Scientist: The target is a land plant protein with a water stress and hypersensitive response domain, and the binder is a three-helix minibinder.

Target sequence: MAGLIDKAKEFIADKIADMPKPEATMTDVSIKKFTREAATFDGEVSVNNPYSKRLPICEISYTLKSDGQVIASGTIADPGWIEASGVTKLEVPINVPYNFLVSLMKDIGRDWDIDYELEVGLTIDLPAIGNFTIPVSSKGEMKLPTLSDYF

Starting binder: SKYVFNLYFLRTFEYFANNPDDEEIADKMNELLAAIEAGVSFEEFMAKMSAIYDLVEAKKAAQ

Backbone model:
């Protein structure tokens, strides 16, 4: 029976690989607070479910990198469902050390655009089979806000 | 005026990077953020940001 379950997992993974994949992107960033070590931001991650059925997610994991540095990571337990053929928005805390911000301001001048790499894992608990994680990754640019941007 | 704000922002972040044990400036920046969320006018915002910049400069001079 253990061998049959492993074969079922491989078959499901192969079927998922042939289907449209979910997408995840950074869609908004806002200032949260200033700590002693870092400016913290609330990031908005948008996850697209291309399936006509909602996804029963038991866990969402995420890692956000910029210039090789992890600036956000974590897990969201029991997020519920990702709605069919829709977009789900997730809030993730982002911590940017002040030395990184100073380097941006001195090297780039006017633009606080940073290149990012986002990795998201969508874990589904399938009956009789167990957990299956759909990996989603994207790269892009995001703009870090300043306080003057609020006016 | 965004040029002036960017200068204040840069100097404040340089101070944070060099003085991680100073909580007063961080507290003032968080108070300013809370005022923005409560709908502070741009004039009041700029006055408060300028006061933070003056405090940063005074703290640097005392070192």
């Amino acid at each position: 029976m253990a061998g049959l379950i492993d074969k079922a997992k491989e078959f499901i993974a192969d079927k998922i690989a042939d289907m449209p994949k979910p997408e995840a992107t950074m869609t908004d960033v806002s200032i949260k607070k200033f700590t002693r070590e870092a400016a913290t931001f609330d990031g908005e991650v948008s996850v697209n479910n291309p399936y006509s059925k909602r996804l029963p997610i038991c866990e969402i994991s995420y890692t956000l990198k910029s210039d090789g540095q992890v600036i956000a990571s974590g897990t969201i337990a029991d997020p519920g469902w990702i709605e069919a053929s829709g977009v789900t928005k997730l809030e993730v805390p982002i911590n940017v050390p002040y030395n990184f911000l100073v380097s941006l301001m001195k090297d780039i001048g006017r633009d606080w655009d940073i290149d990012y790499e986002l990795e998201v894992g969508l874990t589904i608990d399938l009956p009789a089979i167990g957990n299956f994680t759909i990996p989603v990754s994207s790269k892009g640019e995001m703009k870090l806000p300043t306080l003057s941007d609020y006016f | 005026s965004k040029y002036v704000f960017n200068l204040y922002f840069l100097r404040t972040f340089e101070y944070f990077a060099n003085n991680p044990d100073d909580e007063e400036i961080a507290d003032k920046m968080n108070e300013l953020l809370a005022a923005i969320e409560a709908g502070v006018s741009f004039e009041e915002f700029m006055a408060k940001m300028s006061a933070i910049y003056d405090l940063v400069e005074a703290k640097k001079a005392a070192q």

What is the site like?

Colleague: It is largely hydrophobic, including target F34, Y98, W112, L147 and F151, with charged R36 on a loop. All structures and binding effects here are predicted, not measured.

Scientist: The first candidate is A to E at position 26, in binder helix 2, where alanine grazes target F34 and T35. What happens to the interaction?

Colleague: It is predicted to loosen, so alanine stays. No reliable pose emerges, but glutamate may be too long or too charged for this spot.

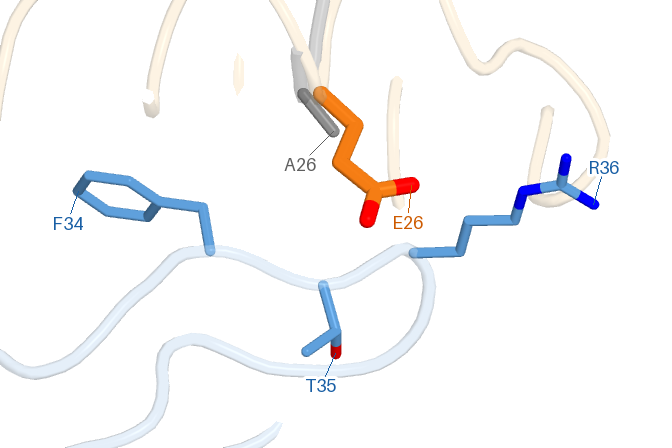
A to E at position 26 near target F34, T35 and R36, with the old side chain gray, the new orange and target residues blue. The close-ups each come from a single predicted structure, whose polar contacts are dashed; the description keeps to bonds found in a majority of the models.

Scientist: Take N to W at position 6, in helix 1, with P to N at loop position 20. The asparagine brushes target M105, and the proline's backbone hydrogen-bonds to target R36. Stronger or weaker?

Colleague: Weaker, by prediction, so neither is kept. The binder's placement is uncertain, and either edit could be responsible.

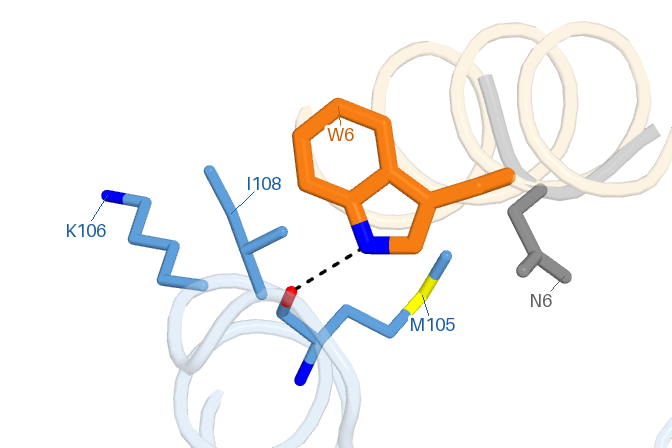
N to W at position 6, near target M105, K106 and I108.

Scientist: What does P to I at position 20 alone, at that R36 contact, do to affinity?

Colleague: It lowers predicted affinity, and the pose is again doubtful. Proline stays; its ring may hold the loop in shape.

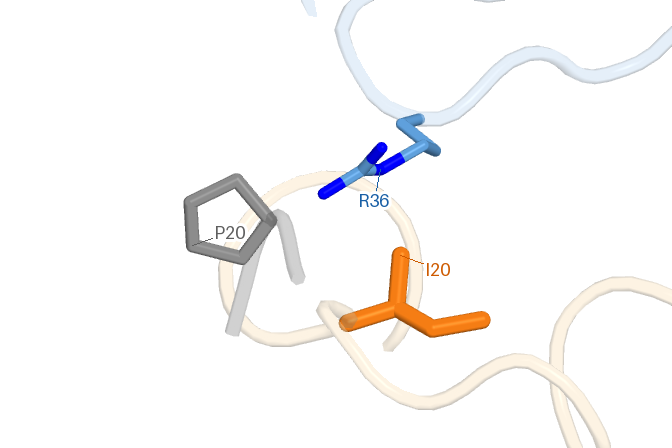
P to I at position 20, overlaid on the earlier pose beside target R36.

Scientist: Consider F to L at position 13, in helix 1, where the ring rests against target F34, Y98, L101 and W112. Is binding kept, gained or lost?

Colleague: A large gain is expected, making this the best design so far. Leucine packs only against Y98, so the contacts don't explain it. Perhaps the ring crowds the interface.

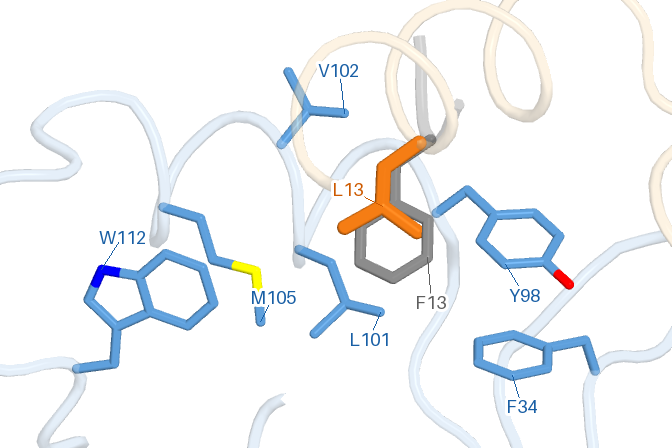
F to L at position 13, among target F34, Y98, L101 and W112.

Scientist: On that design, how do P to A at position 20 and S to I at position 41 affect the interaction? These loop residues skim target R36 and F151, respectively.

Colleague: The modelled interaction loosens greatly, with no dependable pose, so both are dropped. That fits a structural role for proline, though the isoleucine may contribute.

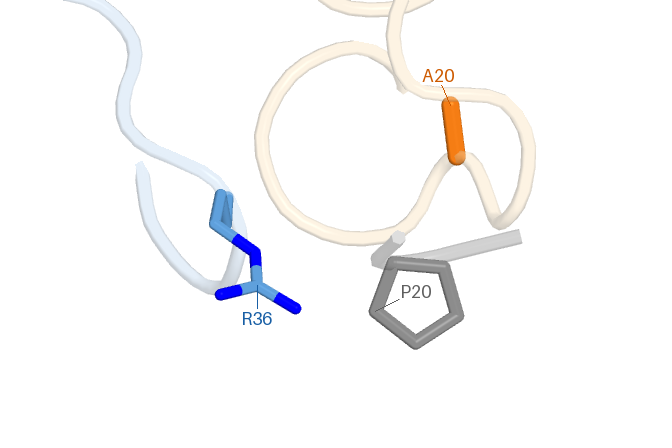
P to A at position 20, overlaid on the earlier pose beside target R36.

Scientist: Binder L13 leans on target Y98. Is L to R at position 13 stronger or weaker?

Colleague: Far weaker in the prediction, so leucine stays. The pose is unresolved, but burying a charge among hydrophobic residues is probably costly.

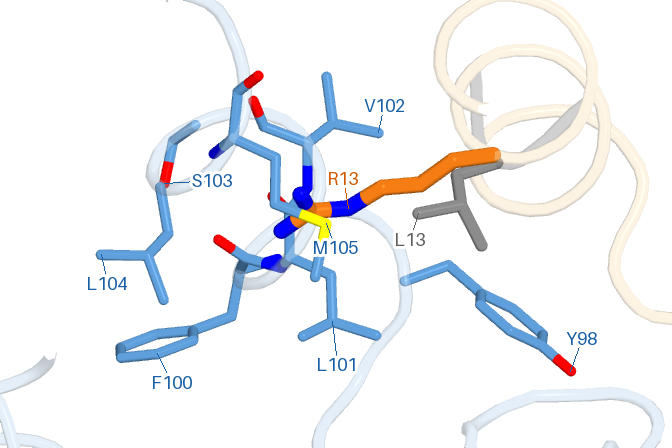
L to R at position 13, overlaid on the earlier pose near target Y98, L101, V102 and M105.

Scientist: In helix 2, binder I36 nestles against target L147, Y150 and F151. What does I to W at position 36 do?

Colleague: It lowers computed affinity and is set aside. Tryptophan retains only Y150, although binder L13 gains target L101. The double ring seems too bulky to sit among all three.

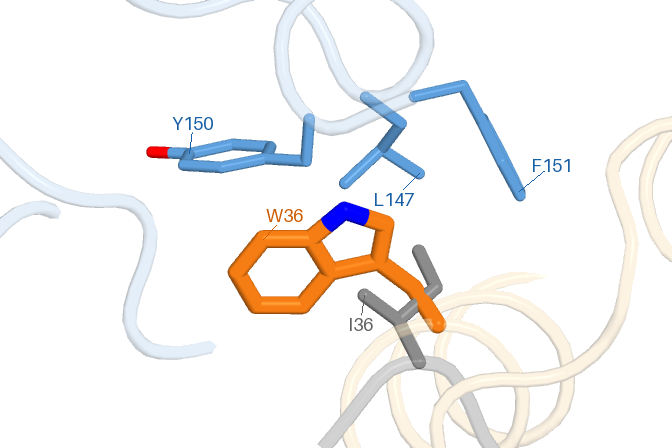
I to W at position 36, near target L147, Y150 and F151.

Scientist: Would F to M at position 16, in helix 1 against target Y98, keep, gain or lose binding?

Colleague: It is predicted to gain, becoming the best design so far. Methionine still meets Y98, and binder A26 now packs against target F34. A flexible chain may let the helices settle closer.

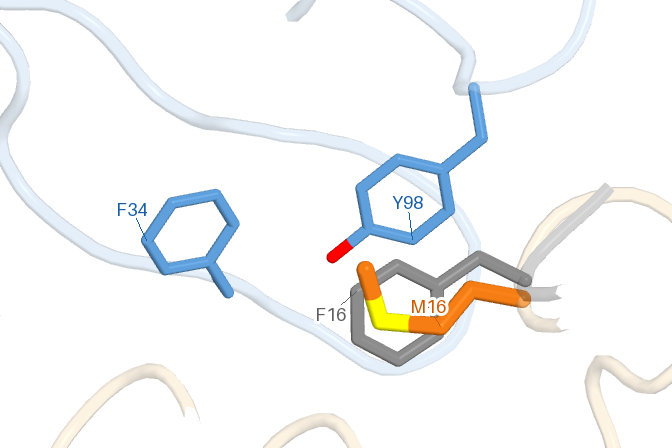
F to M at position 16, near target F34 and Y98.

Scientist: Now pair A to P at position 26 with F to A at position 45, in helix 3. The alanine touches target F34, and the phenylalanine target L147, S148 and F151. How does the interaction respond?

Colleague: It tightens in the model, and both edits carry forward. Binder P26 meets target T35, while binder A45 keeps only F151. Binder N6 gains a hydrogen bond to target S148, and binder N30 and L33 reach target K33 and L147, respectively. Removing bulk or stiffening helix 2's start might improve the fit, but neither edit is isolated.

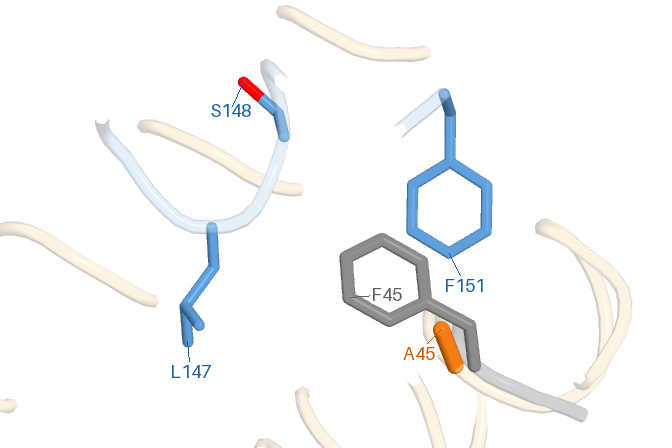
F to A at position 45, near target L147, S148 and F151.

Scientist: Take E to M at position 14 with S to Y at position 41. The glutamate lies against target V102, and the serine grazes target F151. Stronger or weaker?

Colleague: Predicted binding is on par with the best design so far, which stands. Methionine keeps V102, and tyrosine scarcely reaches F151. Binder F9 and P26 add target M105 and F34, respectively, without evident benefit.

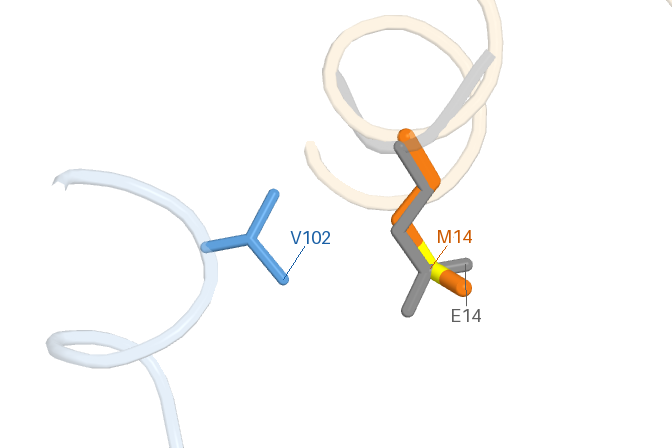
E to M at position 14, beside target V102.

Scientist: In helix 1, binder Y3 contacts target I108, and binder M16 target Y98. What do Y to E at position 3 and M to L at position 16 do to affinity?

Colleague: They leave predicted affinity about unchanged and aren't adopted. Glutamate only brushes I108, suggesting that contact matters little, while leucine supplies similar nonpolar packing against Y98.

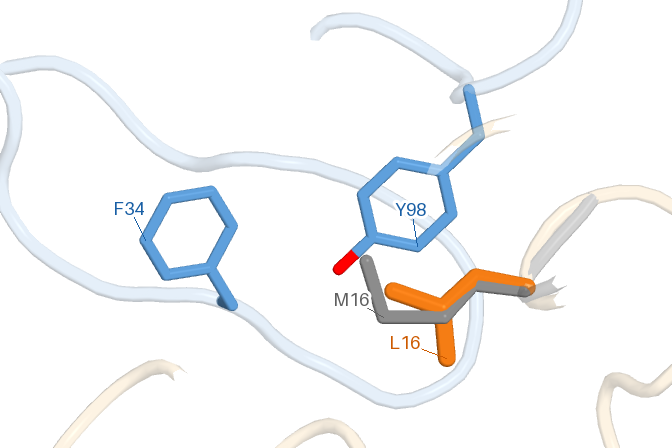
M to L at position 16, near target F34 and Y98.

Scientist: What about Y to R at position 3, again at I108, with N to D at position 6, which hydrogen-bonds to target S148?

Colleague: Binding is expected to hold, and neither edit is kept. Aspartate preserves the hydrogen bond. Arginine approaches the similarly positive target R110, but water may soften the repulsion.

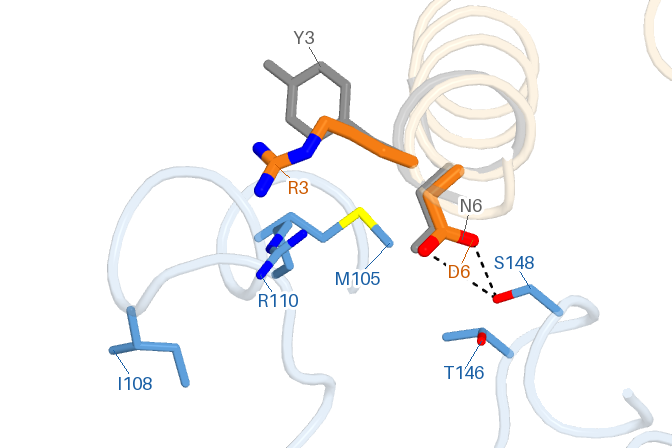
Y to R at position 3 and N to D at position 6, near target I108, R110 and S148.

Scientist: Binder L32, in helix 2, touches target L147. What does L to W at position 32 do to the interaction?

Colleague: It loosens the predicted interaction, so leucine stays. Tryptophan keeps L147 and adds target P145, and helix 1 gains contacts with target W112 and M105. However, binder K2 loses its hydrogen bond to target F151, and binder F5 and N6 lose target S148. The extra bulk may shift the binder.

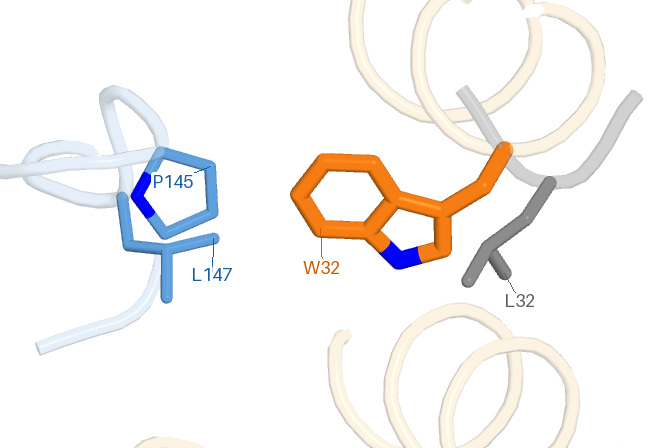
L to W at position 32, near target P145 and L147.

Scientist: That lysine packs against F151 as well as bonding to its backbone. Is K to E at position 2 stronger or weaker?

Colleague: Neither, as modelled, so lysine remains. Glutamate packs against and hydrogen-bonds to target S148 instead, while target R36 loses its hydrogen bond with binder P20 and salt bridge with binder D21. These changes may offset each other.

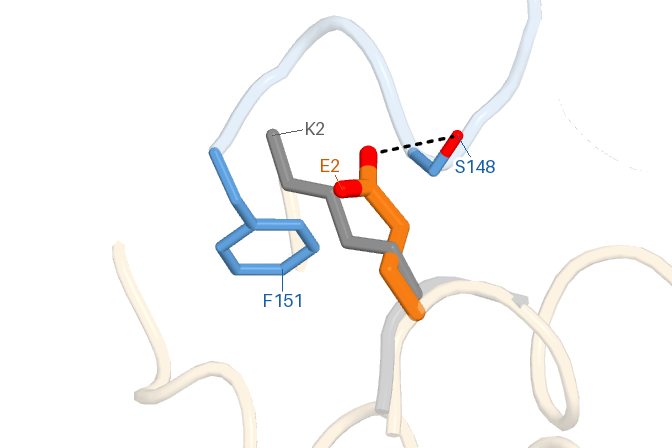
K to E at position 2, near target S148 and F151.

Scientist: How does affinity respond to Y to E at position 3 with I to V at position 36? The tyrosine meets target I108, and the isoleucine target L147, Y150 and F151.

Colleague: Computed affinity is about the same, so neither carries forward. Glutamate makes no stable contact, and valine gives up L147. Its hold on the two aromatic rings apparently suffices.

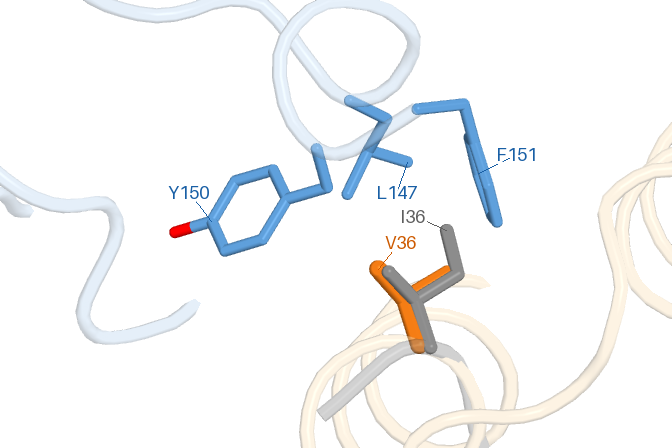
I to V at position 36, near target L147, Y150 and F151.

Scientist: Against those same three residues, would I to M at position 36 keep, gain or lose binding?

Colleague: It is expected to keep it, and isoleucine stays. Methionine reaches all three, probably bending where tryptophan cannot. Nearby, binder L33 trades target L147 for Y150.

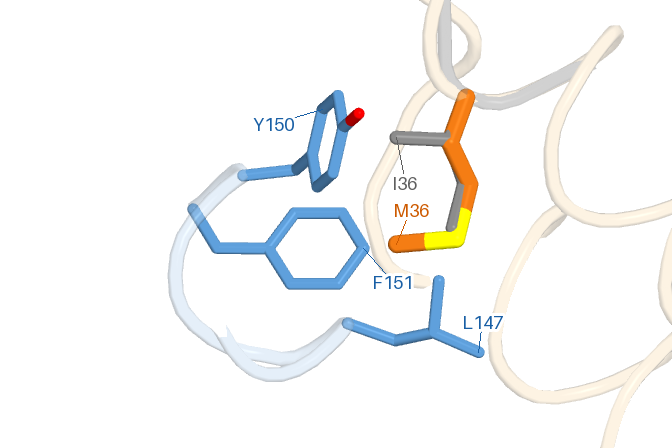
I to M at position 36, near target L147, Y150 and F151.

Scientist: Binder P26 rests on target T35. What does P to N at position 26 do?

Colleague: Nothing notable to predicted binding, so proline remains. Asparagine hydrogen-bonds to the backbone of target F34 and T35, but packing lost elsewhere against target K33, R36 and Y98 may cancel the benefit.

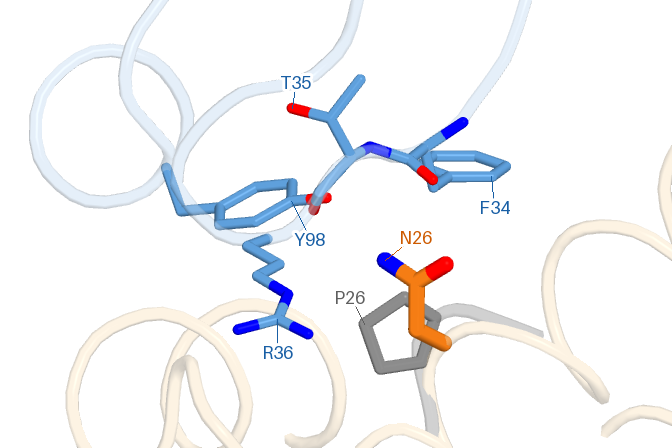
P to N at position 26, near target F34, T35, R36 and Y98.

Scientist: Which design is best overall?

Colleague: The one carrying L13, M16, P26 and A45, predicted to bind far better than the start: SKYVFNLYFLRTLEYMANNPDDEEIPDKMNELLAAIEAGVSFEEAMAKMSAIYDLVEAKKAAQ

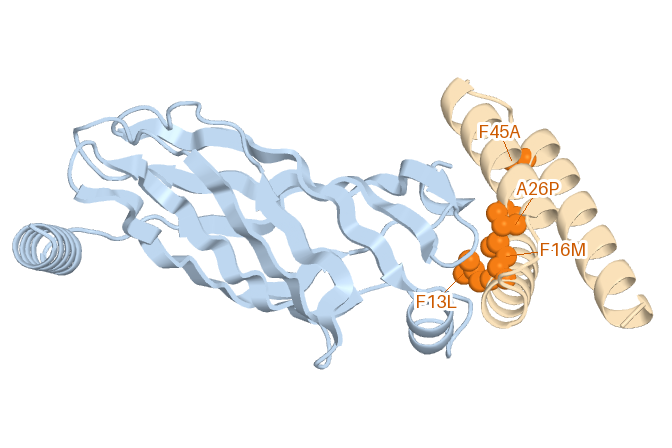
The final complex, with the target pale blue, the binder pale orange and side chains differing from the start as orange spheres.

Scientist: What does this target want from a binder?

Colleague: The predictions favor moderately sized hydrophobic side chains: above all leucine at binder position 13, against target Y98 and W112, with methionine or leucine at 16. Around target L147, Y150 and F151, they favor leucine at 32 and isoleucine, methionine or valine at 36. Binder F9, L10, N30 and L33 also carry the interface, though no candidate varies them.

They also favor proline at binder position 20, beside target R36, and proline or asparagine at 26 alongside alanine at 45. Binder positions 2, 3 and 14 appear tolerant. The things to avoid are phenylalanine or arginine at 13, phenylalanine at 16, tryptophan at 32 or 36, glutamate at 26, and replacing the proline at 20.